Scientist: The target is a LytTR family transcriptional regulator from Bacillota, possibly just one domain of it: MKIEIKIDETAKEPRLIIMTDRITDEVERITRLIGEIGEEPADGETGPPGESAPGFIAGFSEDRAVLLPTADIIRVYSSGGKVYAQTRGGEFTLRLRLYELESRLCGNGEGFVRISNSEIINLNQAESFDLSLAGTIMVMLKNGDAAYVSRRYVSKIKRVLGI

The starting design is an 88-residue minibinder: QDEDEEVAREFRRYLLRFLDRIEEGAAKHGKNPEAQRAFRRMERRIARSHFAFKRIRKNGGPKAARRFARRFVRRYDRAFRRFERRFQ

Folding the sequences together gives this model.
Amino acid sequence: MKIEIKIDETAKEPRLIIMTDRITDEVERITRLIGEIGEEPADGETGPPGESAPGFIAGFSEDRAVLLPTADIIRVYSSGGKVYAQTRGGEFTLRLRLYELESRLCGNGEGFVRISNSEIINLNQAESFDLSLAGTIMVMLKNGDAAYVSRRYVSKIKRVLGI
Amino acid sequence: QDEDEEVAREFRRYLLRFLDRIEEGAAKHGKNPEAQRAFRRMERRIARSHFAFKRIRKNGGPKAARRFARRFVRRYDRAFRRFERRFQ
């Protein structure tokens, strides 16, 4: 594997591009390590307090890996043994488990909240919340799709929303 | 006694029942990827149906809402029976 750093004085933020002919175990390891840079260390080291920089999650589509800005993520969900991120620019496979994504996304103040055993939504991408149903909350997303908050998660969502 | 409220209450009762069945089924079939994809698909459609029902009720009144609710119940009763036969 070769590592190259290119200085672009017009860049507004650093960008990571992995040039590969296929998603190998090496590529997956690299994206996992890079993704861990944006979360609390597993070795017990505490992260700095206060505001954090915008986060990124590595997403995979065919033979391409991209860093997804967390602000662009509408929801993260598991289905059929895989984990996905839905964004405005499309849908990507993630190489992280849902509980790892919950740890990274929900604890950093970026508006992500787990709504079921299999789904996390970005509250900044929610259009409205319907409270007319007993024991659940229905969510209209800004992209026109919908989600629901399963019963076990309703109390947590109400606290986040202040209701 | 409001026909509009009765239709809405009945729809919400069935919708909640179907969502409960999805959660139970997803837990029961937690290691079956095909079942999980099917539950995900049903869950999304049911959630969208909630907002579609609200729109139809608002724009078309209780008769249109009742027709939608009856179709919704038939569709998902049938879908759940098919699912249970396939993944028992």
């Amino acid at each position: 594997m070769k590592i190259e750093i290119k200085i672009d004085e017009t860049a507004k933020e650093p960008r990571l591009i992995i040039m590969t002919d296929r998603i190998t175990d090496e590529v997956e390891r690299i994206t996992r390590l890079i993704g861990e840079i944006g979360e609390e260390p597993a070795d017990g080291e505490t992260g700095p307090p206060g505001e954090s920089a915008p986060g990124f999650i590595a997403g995979f589509s065919e033979d391409r890996a991209v860093l997804l800005p967390t602000a662009d993520i509408i929801r993260v969900y598991s289905s059929g043994g895989k984990v996905y991120a839905q964004t405005r620019g499309g849908e990507f496979t993630l190489r992280l488990r849902l509980y790892e994504l919950e740890s990274r996304l929900c604890g950093n103040g970026e508006g992500f909240v787990r709504i079921s055993n299999s789904e996390i939504i970005n509250l900044n991408q929610a259009e409205s919340f319907d409270l007319s149903l007993a024991g659940t909350i229905m969510v209209m997303l800004k992209n026109g799709d919908a989600a629901y908050v399963s019963r076990r998660y309703v109390s947590k969502i109400k606290r986040v929303l202040g209701i | 006694q409001d026909e509009d409220e009765e239709v809405a209450r009945e729809f919400r009762r069935y919708l909640l029942r179907f969502l409960d069945r999805i959660e139970e089924g997803a837990a029961k079939h937690g290691k079956n990827p095909e079942a999980q994809r099917a539950f995900r698909r049903m869950e999304r459609r049911i959630a969208r149906s909630h907002f579609a029902f609200k729109r139809i009720r608002k724009n078309g009144g209780p008769k249109a809402a009742r027709r939608f609710a009856r179709r919704f119940v038939r569709r998902y009763d049938r879908a759940f029976r098919r699912f249970e036969r396939r993944f028992q």

Where does it sit?

Colleague: Its first two helices lie against target strands and loops, reaching from Y77 and E119 across Y148 to D130, L133 and M138. All structures and outcomes here are computed, not measured. Each variant is compared with its parent, the best design so far.

Scientist: Binder E43 hydrogen-bonds to target Y148 near the like-charged E119, and binder K54 forms a salt bridge with target D130. Does E43D+K54L give the target a stronger partner?

Colleague: No, a roughly equivalent one is predicted, so the parent stays. D43 still packs on Y148 but loses the hydrogen bond, and L54 only grazes D130. Neither lost bond seems essential, though a new hydrogen bond from binder Q36 to the target's G80 backbone may compensate.

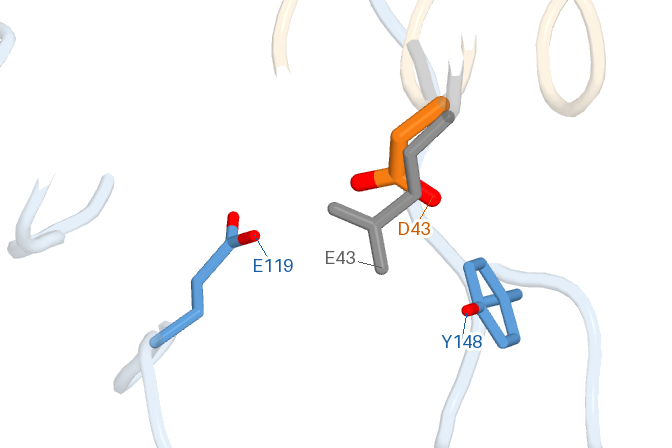
E43D beside target E119 and Y148, with the old side chain gray, the new one orange and target residues blue. In every panel, a dashed line is a polar contact in that particular model; only those that persist from model to model count as bonds in the text.

Scientist: Binder L19 packs on target Y148, and binder D20 pairs with target R151. What's the verdict on L19K+D20E?

Colleague: Unfavourable, with much weaker predicted binding. K19 reaches the target's G135 backbone but brings its positive charge near R151, while E20 holds no steady contact. Binder E23 also loses Y148. Trading an attraction for a repulsion probably contributes.

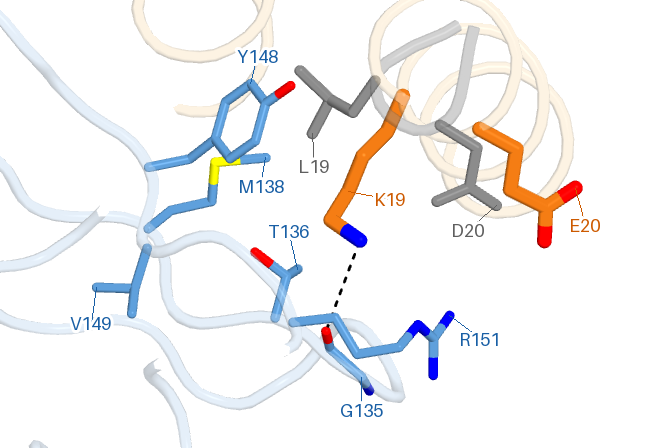
L19K+D20E near target G135, T136, Y148 and R151.

Scientist: Binder L16 touches target L133. Binder R40 packs on target Y77, hydrogen-bonds to S118 and pairs with E119, while binder H50 contacts target D130, L133 and M138. How does L16M+R40N+H50K bind compared with the parent?

Colleague: Far more weakly, by prediction, with no reliable placement on the target. Asparagine is short and neutral, so it probably cannot replace R40's bonds, but any of the three substitutions could be responsible.

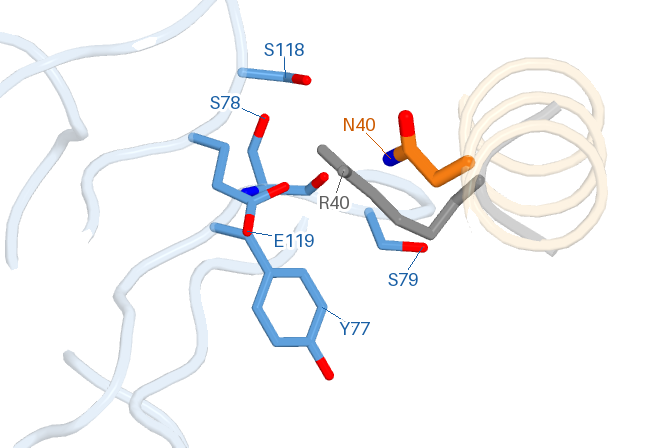
R40N laid onto the parent's pose, near target Y77, S118 and E119.

Scientist: Binder P33 rests on target G80, and R40 has that salt bridge to target E119. Does P33L+R40E make a stronger partner?

Colleague: No, a much weaker one is predicted. L33 finds no lasting contact, and E40 keeps S118 but loses Y77 and E119. An acid likely suits this spot poorly, since the target already supplies a negative charge.

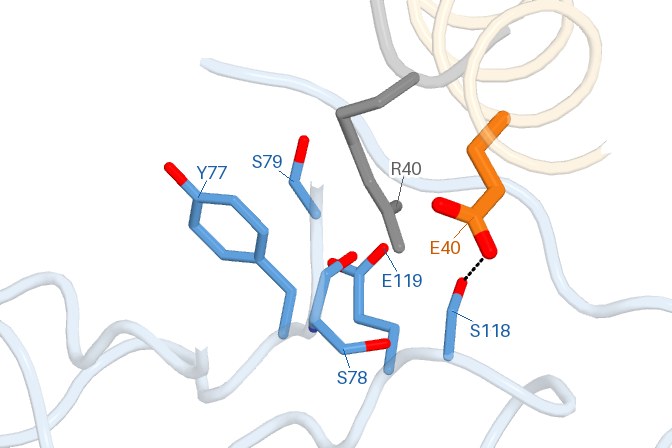
R40E among target Y77, S79, S118 and E119.

Scientist: Binder R12 and L16 both lie on target L133, R12 also touches S132, and binder D20 pairs with target R151. What's the verdict on R12F+L16Q+D20R?

Colleague: Strongly unfavourable for predicted binding, and the complex has no dependable arrangement. Glutamine makes a hydrophobic contact polar, and R20 could repel R151. Both are plausible causes, but neither is isolated.

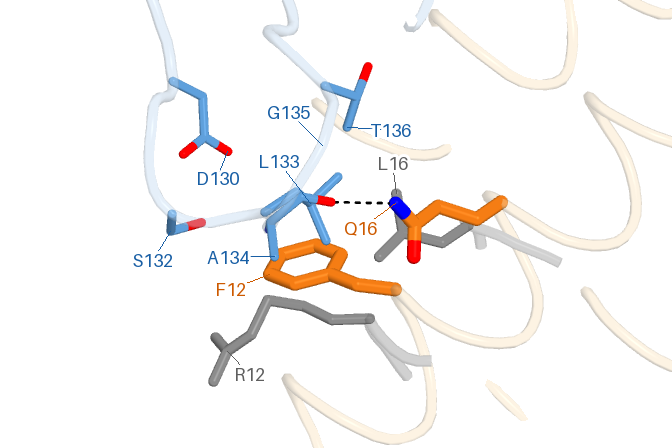
L16Q and R12F near target S132, L133 and A134.

Scientist: Binder L19 and E43 both contact target Y148, and binder A47 packs on target A146 and A147. Describe how L19Y+E43R+A47M binds.

Colleague: It is expected to bind far more weakly than the parent, and no convincing pose emerges. All three side chains grow, so crowding is a reasonable guess, particularly where a small alanine lay against the target's strand.

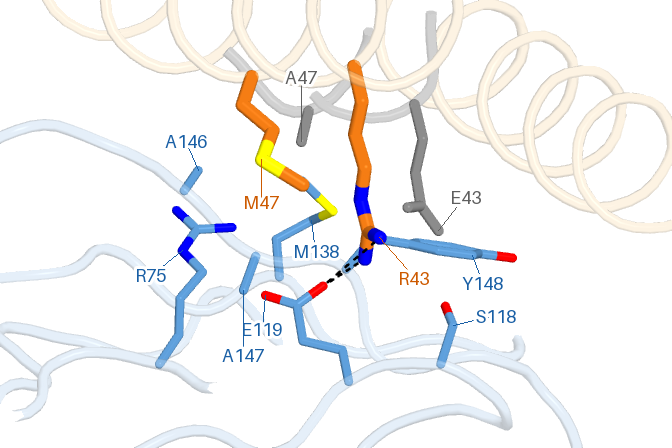
A47M and E43R near target E119, A146, A147 and Y148.

Scientist: Binder R40 engages target Y77, S118 and E119. Binder R44 packs on target Y77 and R75, close to the latter's positive charge. Does R40K+R44W give a stronger partner?

Colleague: Yes, a stronger one is predicted, and it becomes the parent. K40 retains Y77, the S118 hydrogen bond and the E119 salt bridge. W44 packs on R75, Y77 and E119 and hydrogen-bonds to E119. Replacing a repelling charge with a broad aromatic ring probably helps, though the two substitutions share the credit.

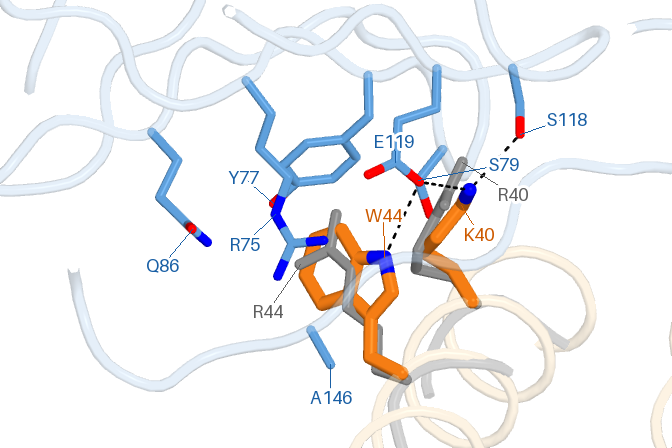
R40K+R44W against target R75, Y77, S118 and E119.

Scientist: Binder P33 touches target G80, W44 now covers target R75, Y77 and E119, and A47 meets target A146 and A147. What's the verdict on P33T+W44N+A47Q?

Colleague: Unfavourable, with a large predicted loss of binding and no trustworthy pose. Asparagine cannot cover as much surface as tryptophan, and glutamine may be too large for position 47.

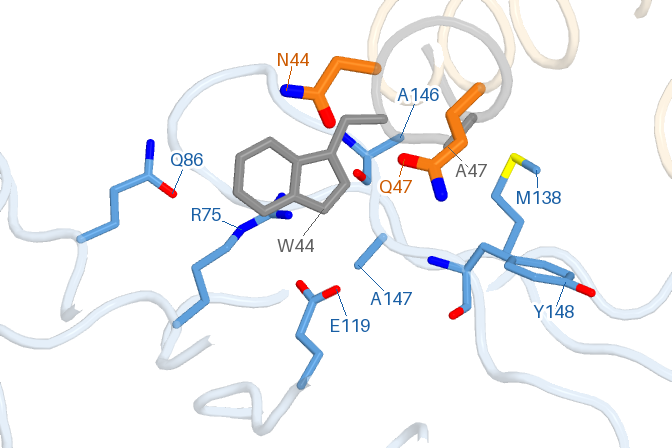
A47Q and W44N near target R75, E119, A146 and A147.

Scientist: Binder R12 touches target L133, P33 touches target G80, and K40 bonds to target S118 and E119. How does R12M+P33N+K40H compare?

Colleague: In the model it binds much more weakly than the parent. M12 and N33 keep their predecessors' contacts, but H40 retains only Y77. That points to position 40, where a shorter, mostly neutral histidine gives up the hydrogen bond and salt bridge.

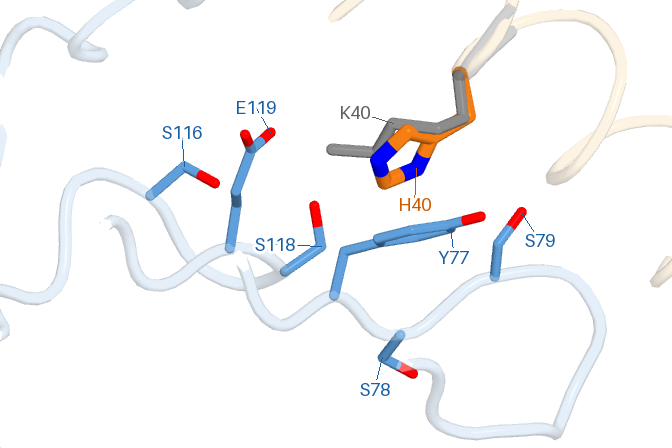
K40H beside target Y77, S118 and E119.

Scientist: Binder R12 lies on target L133, and binder R37 skims target S79 and G80. Binder H50 hydrogen-bonds to target D130 and packs on L133 and M138. Does R12G+R37L+H50K make a stronger partner?

Colleague: No, the prediction is about equivalent, and the parent stays. G12 nearly loses L133, while L37 makes a backbone hydrogen bond to S79. K50 keeps the packing, pairs with D130 and hydrogen-bonds to S132. Gains may offset losses, and H50K alone now looks an unlikely cause of the earlier drop.

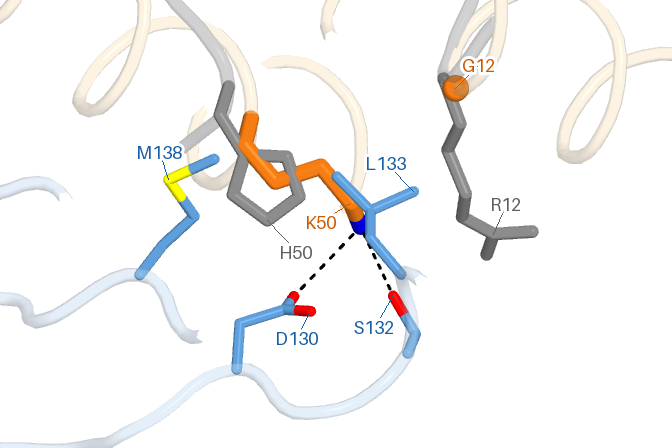
H50K and R12G near target D130, S132, L133 and M138.

Scientist: Binder L16 packs on target L133, while binder L19 and E43 pack on target Y148. What's the verdict on L16R+L19S+E43G?

Colleague: Unfavourable: predicted binding weakens. R16 still touches L133, S19 hydrogen-bonds to Y148 and R151, and G43 hardly reaches Y148. Binder R12 and H50 both lose L133. The new polar bonds may not repay the loss of two hydrophobic leucines.

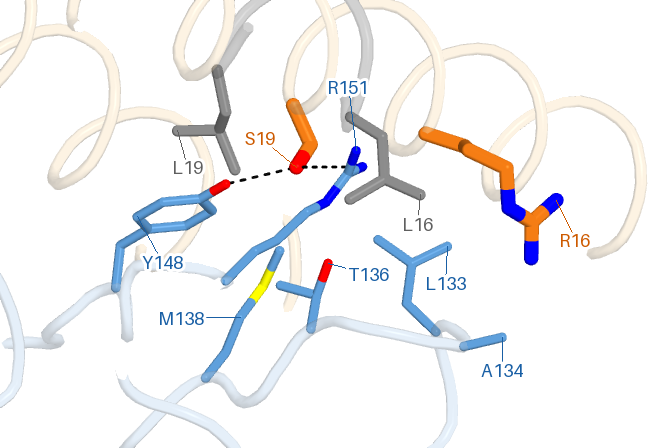
L19S and L16R near target L133, Y148 and R151.

Scientist: Binder E43 sits on target Y148 near the acidic E119, and binder R48 pairs with target D145. H50 contacts target D130, L133 and M138. Describe how E43G+R48K+H50F binds.

Colleague: It is predicted to bind more tightly, so it becomes the parent. K48 preserves the salt bridge, and F50 keeps the packing without the hydrogen bond to D130. Phenylalanine plausibly suits the hydrophobic L133 and M138, while G43 removes a charge near E119. The contributions can't be separated, but E43G now seems less likely to explain the previous loss.

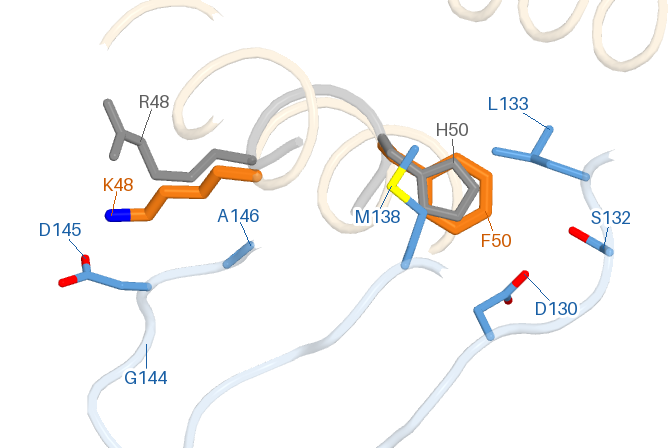
H50F and R48K near target D130, L133, M138 and D145.

Scientist: Binder Q36 brushes target S79 and G80, and binder F51 spans target D130, M138, V139, M140 and A146. Does Q36E+F51M give a stronger partner?

Colleague: No, a weaker one is predicted. E36 packs on S79 and hydrogen-bonds to the G80 backbone, but M51 loses D130 and A146. A slim, flexible chain probably covers this patch less well than a ring.

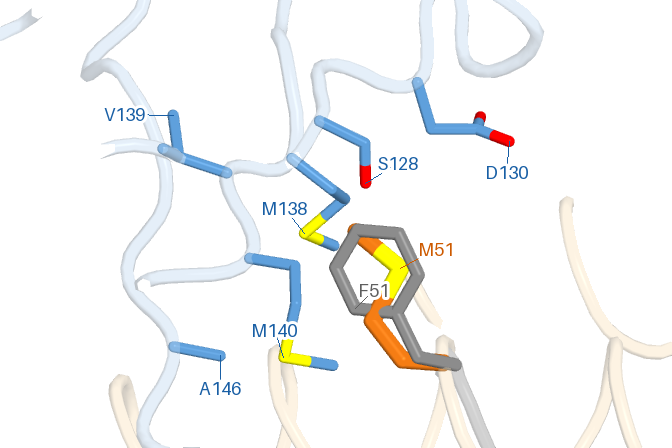
F51M over target D130, M138, V139, M140 and A146.

Scientist: Binder R37 just grazes target S79, while binder F50 and F51 together cover the target's D130, L133, M138 and M140 region. What's the verdict on R37E+F50I+F51L?

Colleague: Unfavourable, with far weaker computed binding. E37 gains hydrogen bonds to S79 and G80, but I50 keeps only M138, and L51 contacts M140, D145 and A146 while leaving M138. Both replacements are hydrophobic, which suggests that size and shape matter too.

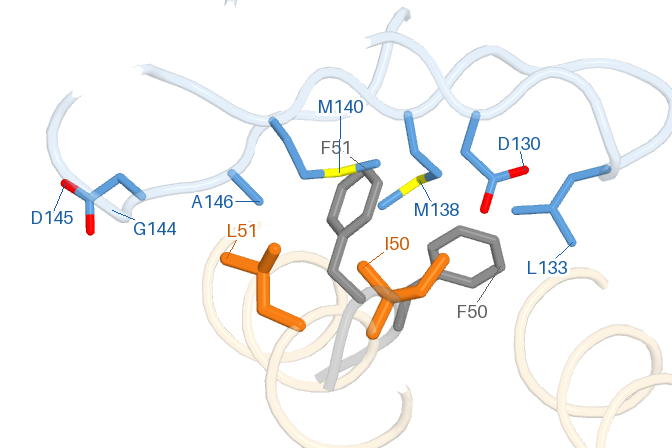
F51L and F50I near target D130, L133, M138 and M140.

Scientist: Binder R12 touches target L133, and A47 packs on target A146 and A147. How does R12V+A47L bind?

Colleague: Far more weakly than the parent, the prediction says, with no credible pose. An earlier variant tolerated glycine at 12, so suspicion falls on L47. Methionine, glutamine and leucine at 47 all accompany a lost pose, which suggests too little room, though none appears alone.

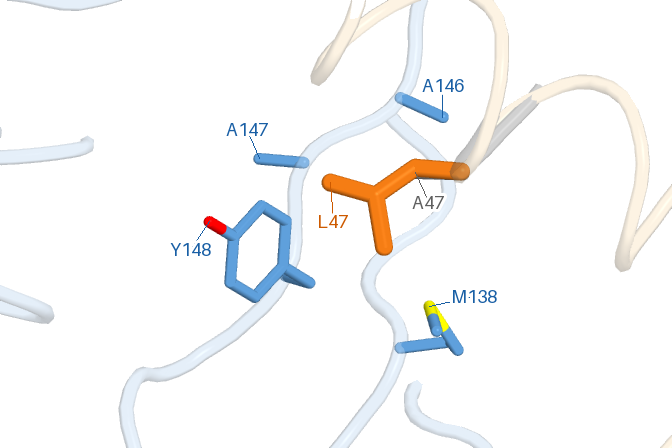
A47L laid onto the parent's pose, beside target A146, A147 and Y148.

Scientist: Binder L15 lightly touches target L133 and M138, and binder E23 packs on and hydrogen-bonds to target Y148. Does L15R+E23A make a stronger partner?

Colleague: No, a much weaker one is predicted, again without a reliable pose. Arginine would put a charge beside hydrophobic residues, and alanine cannot make E23's hydrogen bond. Either could matter.

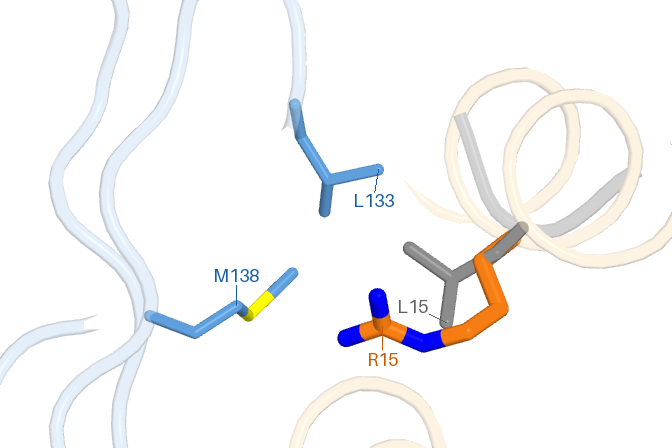
L15R laid onto the parent's pose, near target L133 and M138.

Scientist: Which design is best overall?

Colleague: The one carrying R40K+E43G+R44W+R48K+H50F. It has a confidently modelled interface and is predicted to bind far better than the start: QDEDEEVAREFRRYLLRFLDRIEEGAAKHGKNPEAQRAFKRMGWRIAKSFFAFKRIRKNGGPKAARRFARRFVRRYDRAFRRFERRFQ

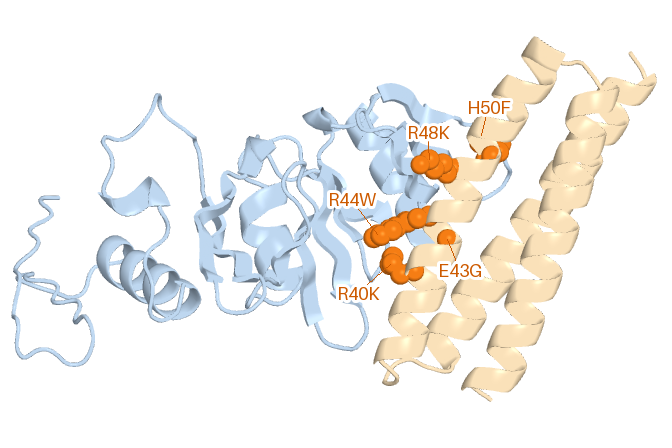
The whole final complex, with the target pale blue, the binder pale orange and side chains that differ from the start as orange spheres.

Scientist: So what does this target want from a binder?

Colleague: The predictions favour an interface carried mainly by the second helix. They favour a long, positive side chain at 40 for target S118 and E119, tryptophan at 44 over target R75 and Y77, and alanine at 47 against target A146 and A147. Phenylalanines at 50 and 51 cover the patch around target M138, and a positive residue at 48 pairs with target D145. Position 43 can do without its acid.

On the first helix, the best design keeps leucines at 15, 16 and 19 and glutamate at 23, facing target L133 and Y148. Because the substitutions come in groups, each preference is an inference. The predictions argue against bulk at 47, short or acidic residues at 40, smaller side chains at 51, and polar replacements for those leucines.